# Shaping an antibody against a four helix bundle protein

The surface this binder covers consists of an N-terminal loop and the neighbouring helices of its target, a four helix bundle protein from Flavobacteriaceae. The binder is an antibody Fv, numbered sequentially along each chain shown. All structures and outcomes here are computed predictions about the interface, and none is measured.

Target sequence: MKDQKFDLEDRLVDFAVSAAIFCRDLPNDSVGVYYGNQLLRSSGSAALNFGELQGTNSDRDFIHKAGLSLKELKESRVNLKILKKLEYANTQKSEGLQDEAEQLIKIIATIIKNKKG

Starting design: VH: QITLKESGPTLVKPTQTLTLTCTFSGFWLGTSGLRISWIRQPPGKALEWLASINYKDEKLNNPSLKSRLTVTKDTSKNQVVLTMTNMDPVDTATYYCARLRQGDDNNWYFDVWGQGTLVTVSS VL: DIQMTQSPSSLSTSVGDRVTITCRASQGIDNDLAWYQQKPGKAPKLLIYAADTLESGVASRFSGSGSGTDFTFTISSLQPEDVATYFCQQDETDLLTFGQGTKLEIK

The two are predicted to dock like this:
């Protein structure tokens, strides 16, 4: 399917948007606000850090920025697991976001490995 | 746990329209890197890809069948529906729904399959 | 349309033997090939994607190789549970096509 667009930045943006929509449905108490804000921050940062890769000047800078994106995705995954165990969210939506986070983690880890050489 | 399950009639008469529903769970159809696809397998024969759809309703159809196929989705129910018109005995097959996933090298593969449903077209 | 041709169409061999199945594409497809296992009465199961990448949870005795038009699927030491039909699938084009399958049996 070479005619299908492969746009990892767009996929990370879609993940951040889906996480944000998910967070709007969380209970508006201290627990929901805390974990919701953490998820918004980490999912958004994953996309933003990845978006900076096109502006990098060296392989080291590329690996560093991709590593930051990877770190933020791992934080998002753990945050989603916490929210699921708390029963604070729709189970299918949280499982779907966890699955997508897992796939994005694998993809970025492979990109970093390939860049190291 | 990721699952897909096909549902619909198991017996259809020639010229009738087949409607099959794929109900999926355990993942979010919310990225361009995932599609729900329909594939069929006539008894003792090769698999034939029919159609796919993603979260933006972007559709791909097998060109040889495109005039007979409609694929739609209902995101609120986690369902994808295949409609195939003017059924004929040669369309007798096991019909599968499967998740088509985009990999890191723009490879596309069916990583999870439903159990399939046998549809017989007979008068 | 890209046609996928598998060889052999059927194969009967002994437990512990090395099994080799080939898949040929009618035109170049780079590494855009996946291998599936289908046991009788069951849905297909993904084994290998991108020609040589083992899917998570798949036994290490399965492997794949090749690029372009010629691809090879190998079982290093055949086990009784490997009795199945094996087939390839190309993803170079939007019209996804499958090989006709190779039926593997034990003598």

Each design adds mutations to the template, meaning the best design so far. The first template is the starting design, which has no reliably predicted position on the target.

## 1. Heavy-chain R99Y

Q: What is the predicted binding outcome of heavy-chain R99Y?

A: A reduction. This CDR-H3 mutation trades a flexible, positive side chain for a neutral aromatic one. Neither version docks convincingly, so no contacts explain the drop. The template keeps its arginine.

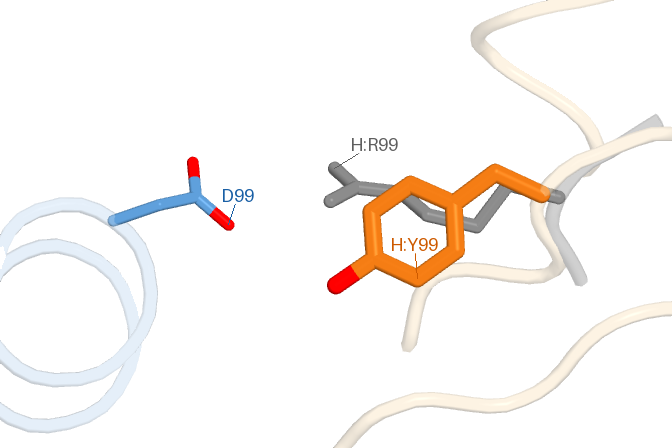
Heavy-chain R99Y near target D99, with the old side chain in gray, the new one in orange and the target residue in blue. These views use one predicted model apiece and draw its polar contacts as dashes; the text follows the consensus of the predictions, so the two can differ.

## 2. Heavy-chain G30F

Q: Does heavy-chain G30F do anything to binding at all?

A: Yes, it greatly strengthens predicted binding. With glycine at this CDR-H1 position, the antibody has no dependable placement. With phenylalanine, it settles with the new ring against target S18, G96, L97 and E100. Target G96 has no side chain, which probably leaves room for a large hydrophobic group to anchor between the helices. This design becomes the template.

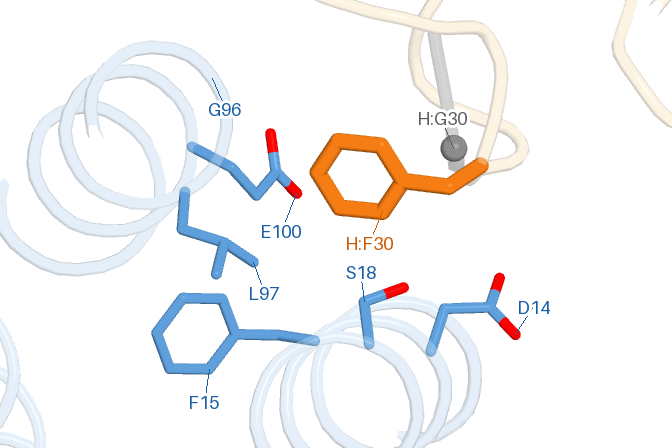
Heavy-chain G30F with target D14, F15, S18, G96, L97 and E100.

## 3. Heavy-chain R35F

Q: Were the binder to carry heavy-chain R35F, how would it fare relative to the template?

A: Likely worse, by prediction. Arginine and phenylalanine at this CDR-H1 position both only graze target M1 and Q4. Elsewhere, heavy-chain T31 loses its packing against target E100, as does heavy-chain Y55 against target D14. The arginine may help position the binding loops, and it stays.

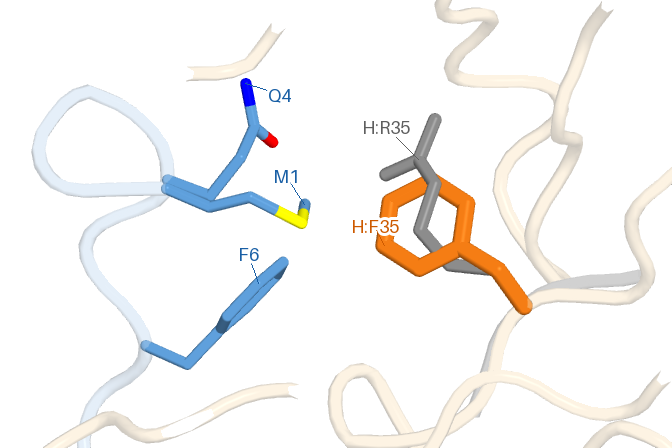
Heavy-chain R35F with target M1, Q4 and F6.

## 4. Heavy-chain L60Y

Q: Is heavy-chain L60Y a good idea or a bad idea for binding?

A: A bad idea; predicted binding drops sharply. The CDR-H2 leucine brushes target M1 and Q4, while tyrosine finds no lasting contact. Heavy-chain W28 gains packing against target Q92, but heavy-chain I2 leaves target D99 and heavy-chain Y55 leaves target D14. The backbone hydrogen bond between heavy-chain G26 and target G96 also goes. Such scattered losses suggest that the larger ring shifts the overall fit. The template is unchanged.

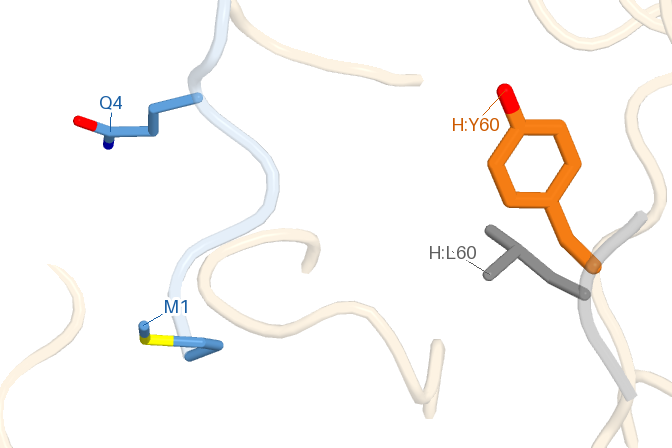
Heavy-chain L60Y with target M1 and Q4.

## 5. Heavy-chain F27N + W28Q

Q: Which tag fits heavy-chain F27N + W28Q: better, worse or tie?

A: A predicted tie. In the template's CDR-H1, the F27 backbone hydrogen-bonds to target Q92, and heavy-chain W28 lies against target K93, G96 and L97. Neither polar replacement holds a consistent contact. Heavy-chain G26 also loses its bond to target G96, and heavy-chain F30 its contact with target L97.

In exchange, heavy-chain S25 meets target Q92, and heavy-chain T31 moves from target E100 to pack and hydrogen-bond with target D14. These gains may offset the losses. Neither mutation is carried forward.

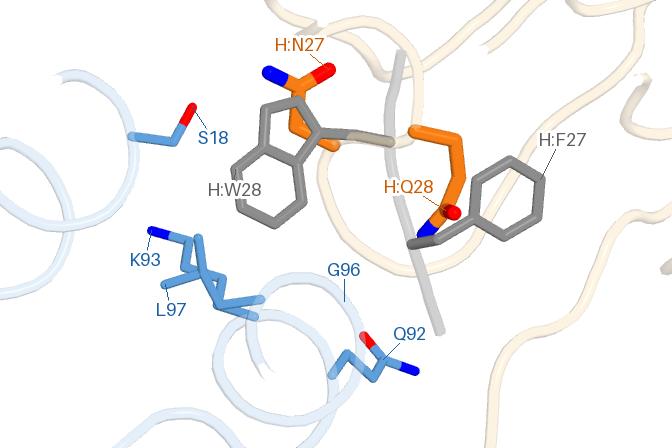
Heavy-chain F27N + W28Q with target S18, Q92, K93, G96 and L97.

## 6. Light-chain D94I

Q: Does light-chain D94I cost us anything in binding to the target?

A: Yes, predicted binding falls. This CDR-L3 aspartate sits near the like charge of target D3, but it also hydrogen-bonds to target Q4. Isoleucine rests against target D3 and gives up that bond. Heavy-chain Y55 and L100 lose their packing with target D14 and M1 respectively, while the heavy-chain S32 backbone gains a hydrogen bond to target D14. Relieving the repulsion apparently does not repay the losses, and the aspartate stays.

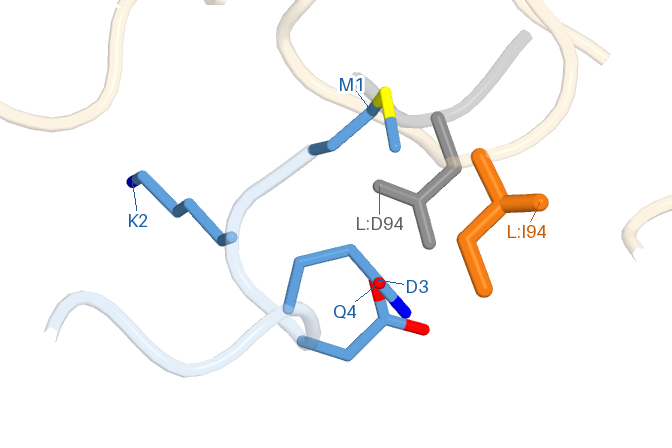
Light-chain D94I with target M1, K2, D3 and Q4.

## 7. Heavy-chain G33L + light-chain T93P

Q: What is the predicted binding outcome of heavy-chain G33L + light-chain T93P?

A: A large reduction. The CDR-H1 glycine lies just within reach of target R11, and the CDR-L3 threonine skims target M1. With both replaced, the antibody can no longer be placed reliably. Leucine may crowd its loop, and proline may restrict the light-chain backbone, but this design cannot separate their effects. Both are set aside.

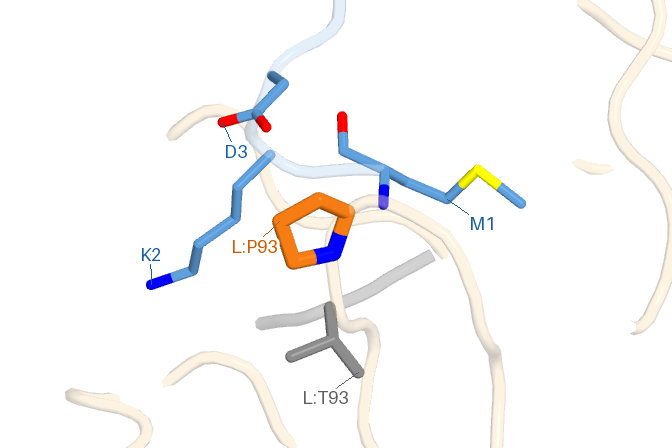
Light-chain T93P with target M1, K2 and D3.

## 8. Heavy-chain N106I

Q: Does heavy-chain N106I do anything to binding at all?

A: Yes, it weakens modelled binding. The CDR-H3 asparagine rests on target F6 and hydrogen-bonds to the backbone of target Q4. Isoleucine preserves the packing, but its side chain cannot make the bond. Light-chain T93 gains a backbone hydrogen bond with target M1, while heavy-chain Y55 leaves target D14 and heavy-chain Q102 loses its side-chain bond to target R11. The target's loop backbone seems to favor a polar partner here. The template keeps asparagine.

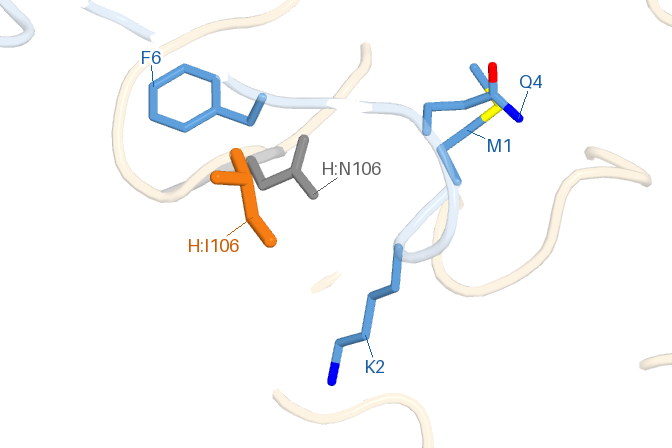
Heavy-chain N106I with target M1, K2, Q4 and F6.

## 9. Heavy-chain G33S

Q: Were the binder to carry heavy-chain G33S, how would it fare relative to the template?

A: It is predicted to fare far worse. Where the CDR-H1 glycine hardly reaches target R11, serine packs and hydrogen-bonds with it, and heavy-chain W108 gains contact with target Q4. However, heavy-chain I2, T31 and Y55 lose their packing with target D99, E100 and D14 respectively. Even a small side chain may displace this loop, so a new local bond can accompany a poorer interface. Glycine stays.

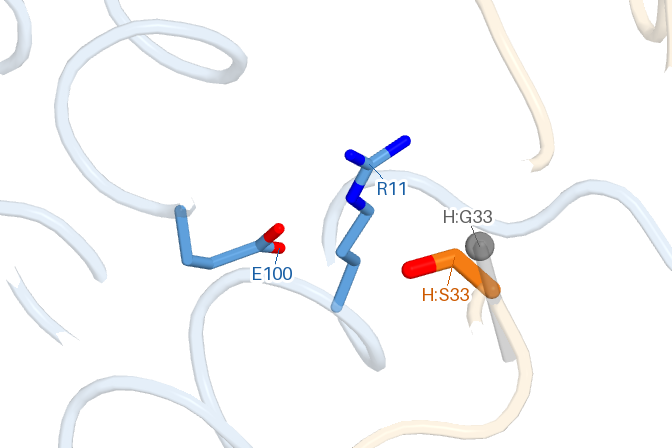
Heavy-chain G33S with target R11 and E100.

## 10. Heavy-chain G26A + L60M

Q: Is heavy-chain G26A + L60M a good idea or a bad idea for binding?

A: Neither, really; computed binding holds about steady. Alanine in CDR-H1 keeps glycine's backbone hydrogen bond with target G96 and adds packing against target E95. Methionine in CDR-H2 settles against target M1, which leucine only brushes. Meanwhile, heavy-chain T31 leaves target E100 and heavy-chain Q102 loses its side-chain bond to target R11, perhaps cancelling the gains. Flexible methionine seems easier to accommodate here than tyrosine. The template is unchanged.

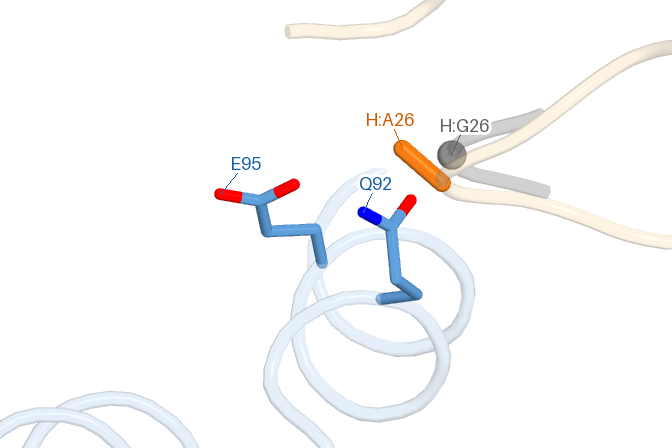
Heavy-chain G26A with target Q92 and E95.

## 11. Heavy-chain G33V

Q: Which tag fits heavy-chain G33V: better, worse or tie?

A: Worse, by a wide predicted margin. Glycine makes only marginal contact with target R11, yet valine leaves the antibody without a trustworthy placement. Polar serine and hydrophobic valine both fare badly, suggesting that CDR-H1 needs glycine's small size or backbone freedom here. The template keeps it.

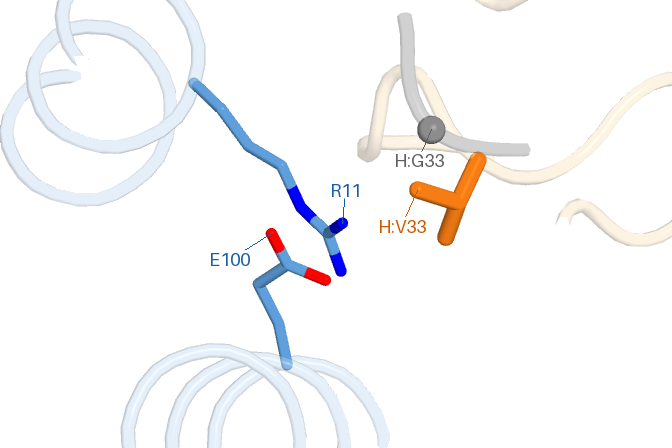
Heavy-chain G33V with target R11 and E100.

## 12. Heavy-chain D104E + N107L

Q: Does heavy-chain D104E + N107L cost us anything in binding to the target?

A: No, it gains predicted binding. Both positions lie in CDR-H3. Glutamate retains aspartate's packing against target I107 and T110 but drops the hydrogen bond to that threonine. Neither asparagine nor leucine at heavy-chain position 107 touches the target consistently. Heavy-chain T31 also leaves target E100, and light-chain S56 loses its hydrogen bond to target K106.

The contacts do not explain the gain, and neither mutation can be credited alone. The pair enters the template alongside heavy-chain G30F.

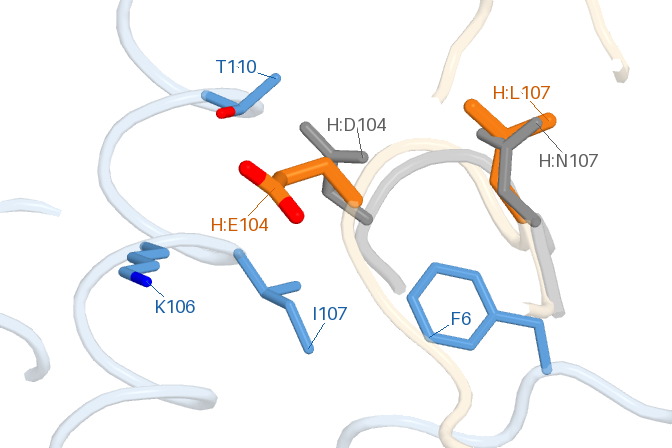
Heavy-chain D104E + N107L with target F6, K106, I107 and T110.

## 13. Heavy-chain Q102G

Q: What is the predicted binding outcome of heavy-chain Q102G?

A: No meaningful shift. This CDR-H3 glutamine lies against target F6 and hydrogen-bonds to the backbone of target K5, while its own backbone bonds to target R11. Glycine retains only the last interaction, and light-chain D94 loses its bond to target Q4. Heavy-chain T31 may compensate by hydrogen-bonding to target R11 and E100 and packing against the latter. The template keeps glutamine.

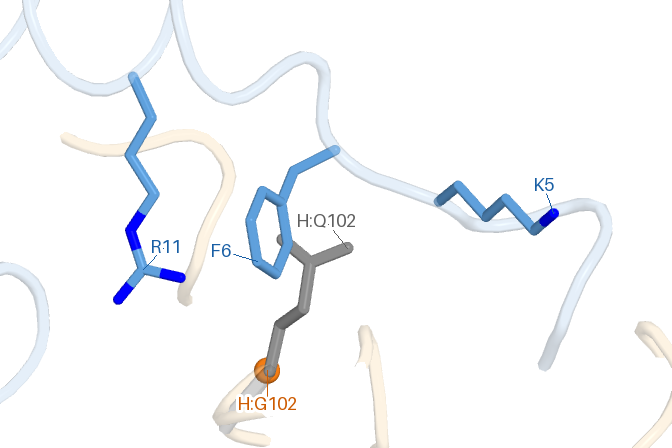
Heavy-chain Q102G with target K5, F6 and R11.

## 14. Heavy-chain D105E

Q: Does heavy-chain D105E do anything to binding at all?

A: Yes, it strengthens predicted binding. The CDR-H3 aspartate scarcely reaches target N114. Glutamate hydrogen-bonds to that residue and also lies against target T110. The charge is the same, so the reach of the extra methylene group is the likely reason. This design becomes the template.

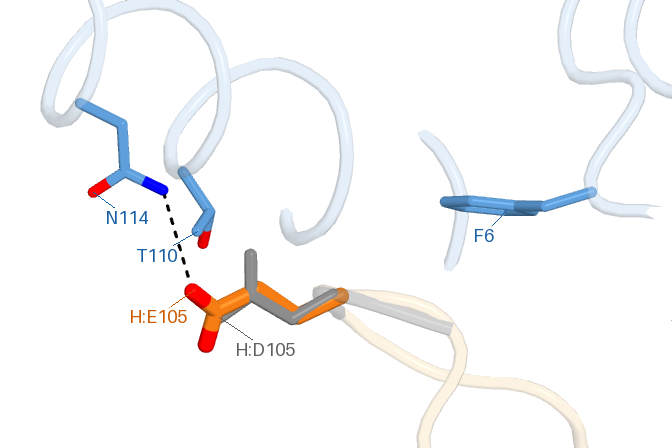
Heavy-chain D105E with target F6, T110 and N114.

## 15. Heavy-chain Q102G

Q: Were the binder to carry heavy-chain Q102G now that heavy-chain D105E is in place, how would it fare relative to the template?

A: It is expected to be about on par. Glycine keeps the backbone bond to target R11 but loses glutamine's packing with target F6 and its side-chain bonds to target K5 and R11. Heavy-chain N106 switches its hydrogen bond from the backbone of target Q4 to that of target F6 and meets target K5, while heavy-chain T31 bonds to target E100. Target K2 loses its salt bridge with light-chain D30 and its backbone bond with light-chain E92. The rearrangements appear to balance, and the template stands.

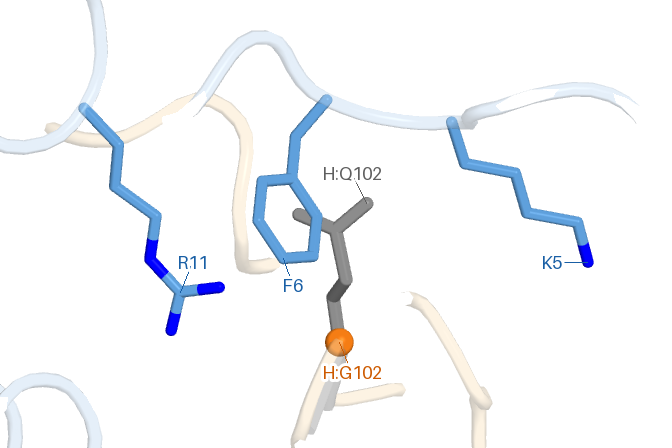
Heavy-chain Q102G beside target K5, F6 and R11.

## The best design and what the target wants

The best design is design 14, carrying heavy-chain G30F + D104E + D105E + N107L with the light chain unchanged. Its predicted binding is far better than that of the starting design, and its interface is modelled with confidence.

Final design: VH: QITLKESGPTLVKPTQTLTLTCTFSGFWLFTSGLRISWIRQPPGKALEWLASINYKDEKLNNPSLKSRLTVTKDTSKNQVVLTMTNMDPVDTATYYCARLRQGEENLWYFDVWGQGTLVTVSS VL: DIQMTQSPSSLSTSVGDRVTITCRASQGIDNDLAWYQQKPGKAPKLLIYAADTLESGVASRFSGSGSGTDFTFTISSLQPEDVATYFCQQDETDLLTFGQGTKLEIK

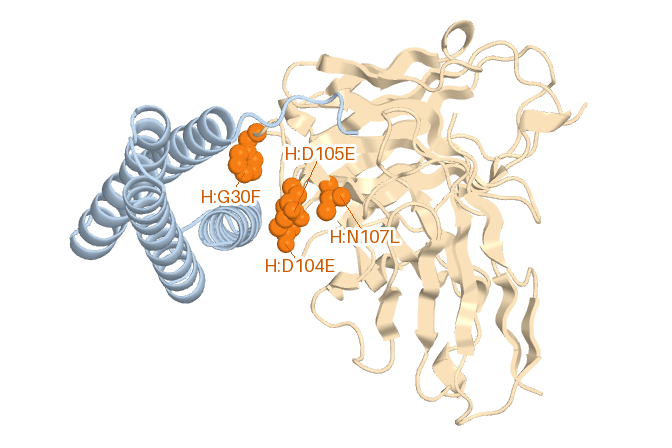
The whole final complex, with the target in pale blue, the binder in pale orange and the side chains that differ from the start as orange spheres.

On the helices, the predictions favor a large hydrophobic side chain at heavy-chain position 30, where phenylalanine, the only replacement tried, meets target S18, G96, L97 and E100. They also favor glutamate at heavy-chain position 105, long enough to reach target N114. Heavy-chain E104 and L107 are supported as a pair, with the glutamate lying against target K106 and T110 in the final model. That model also shows a salt bridge from heavy-chain R99 to target D99, a plausible reason to keep a positive charge there.

Along the target's N-terminal loop, the predictions favor hydrogen-bonding side chains at heavy-chain N106 and light-chain D94, both partners of target Q4. Light-chain D30 and E92 offer negative charge to target K2, while heavy-chain L100 and W108 and light-chain L96 give target M1 a hydrophobic surface, although no mutation tests these positions. Heavy-chain Q102 tolerates glycine, and the heavy-chain pairs F27N + W28Q and G26A + L60M are roughly neutral.

The predictions argue against replacing heavy-chain G33, against the aromatic mutations tried at heavy-chain positions 35, 60 and 99, and against isoleucine in place of the polar partners of target Q4. Many of the poorer designs also lose the packing of heavy-chain Y55 against target D14, so that contact looks worth preserving whichever position is mutated.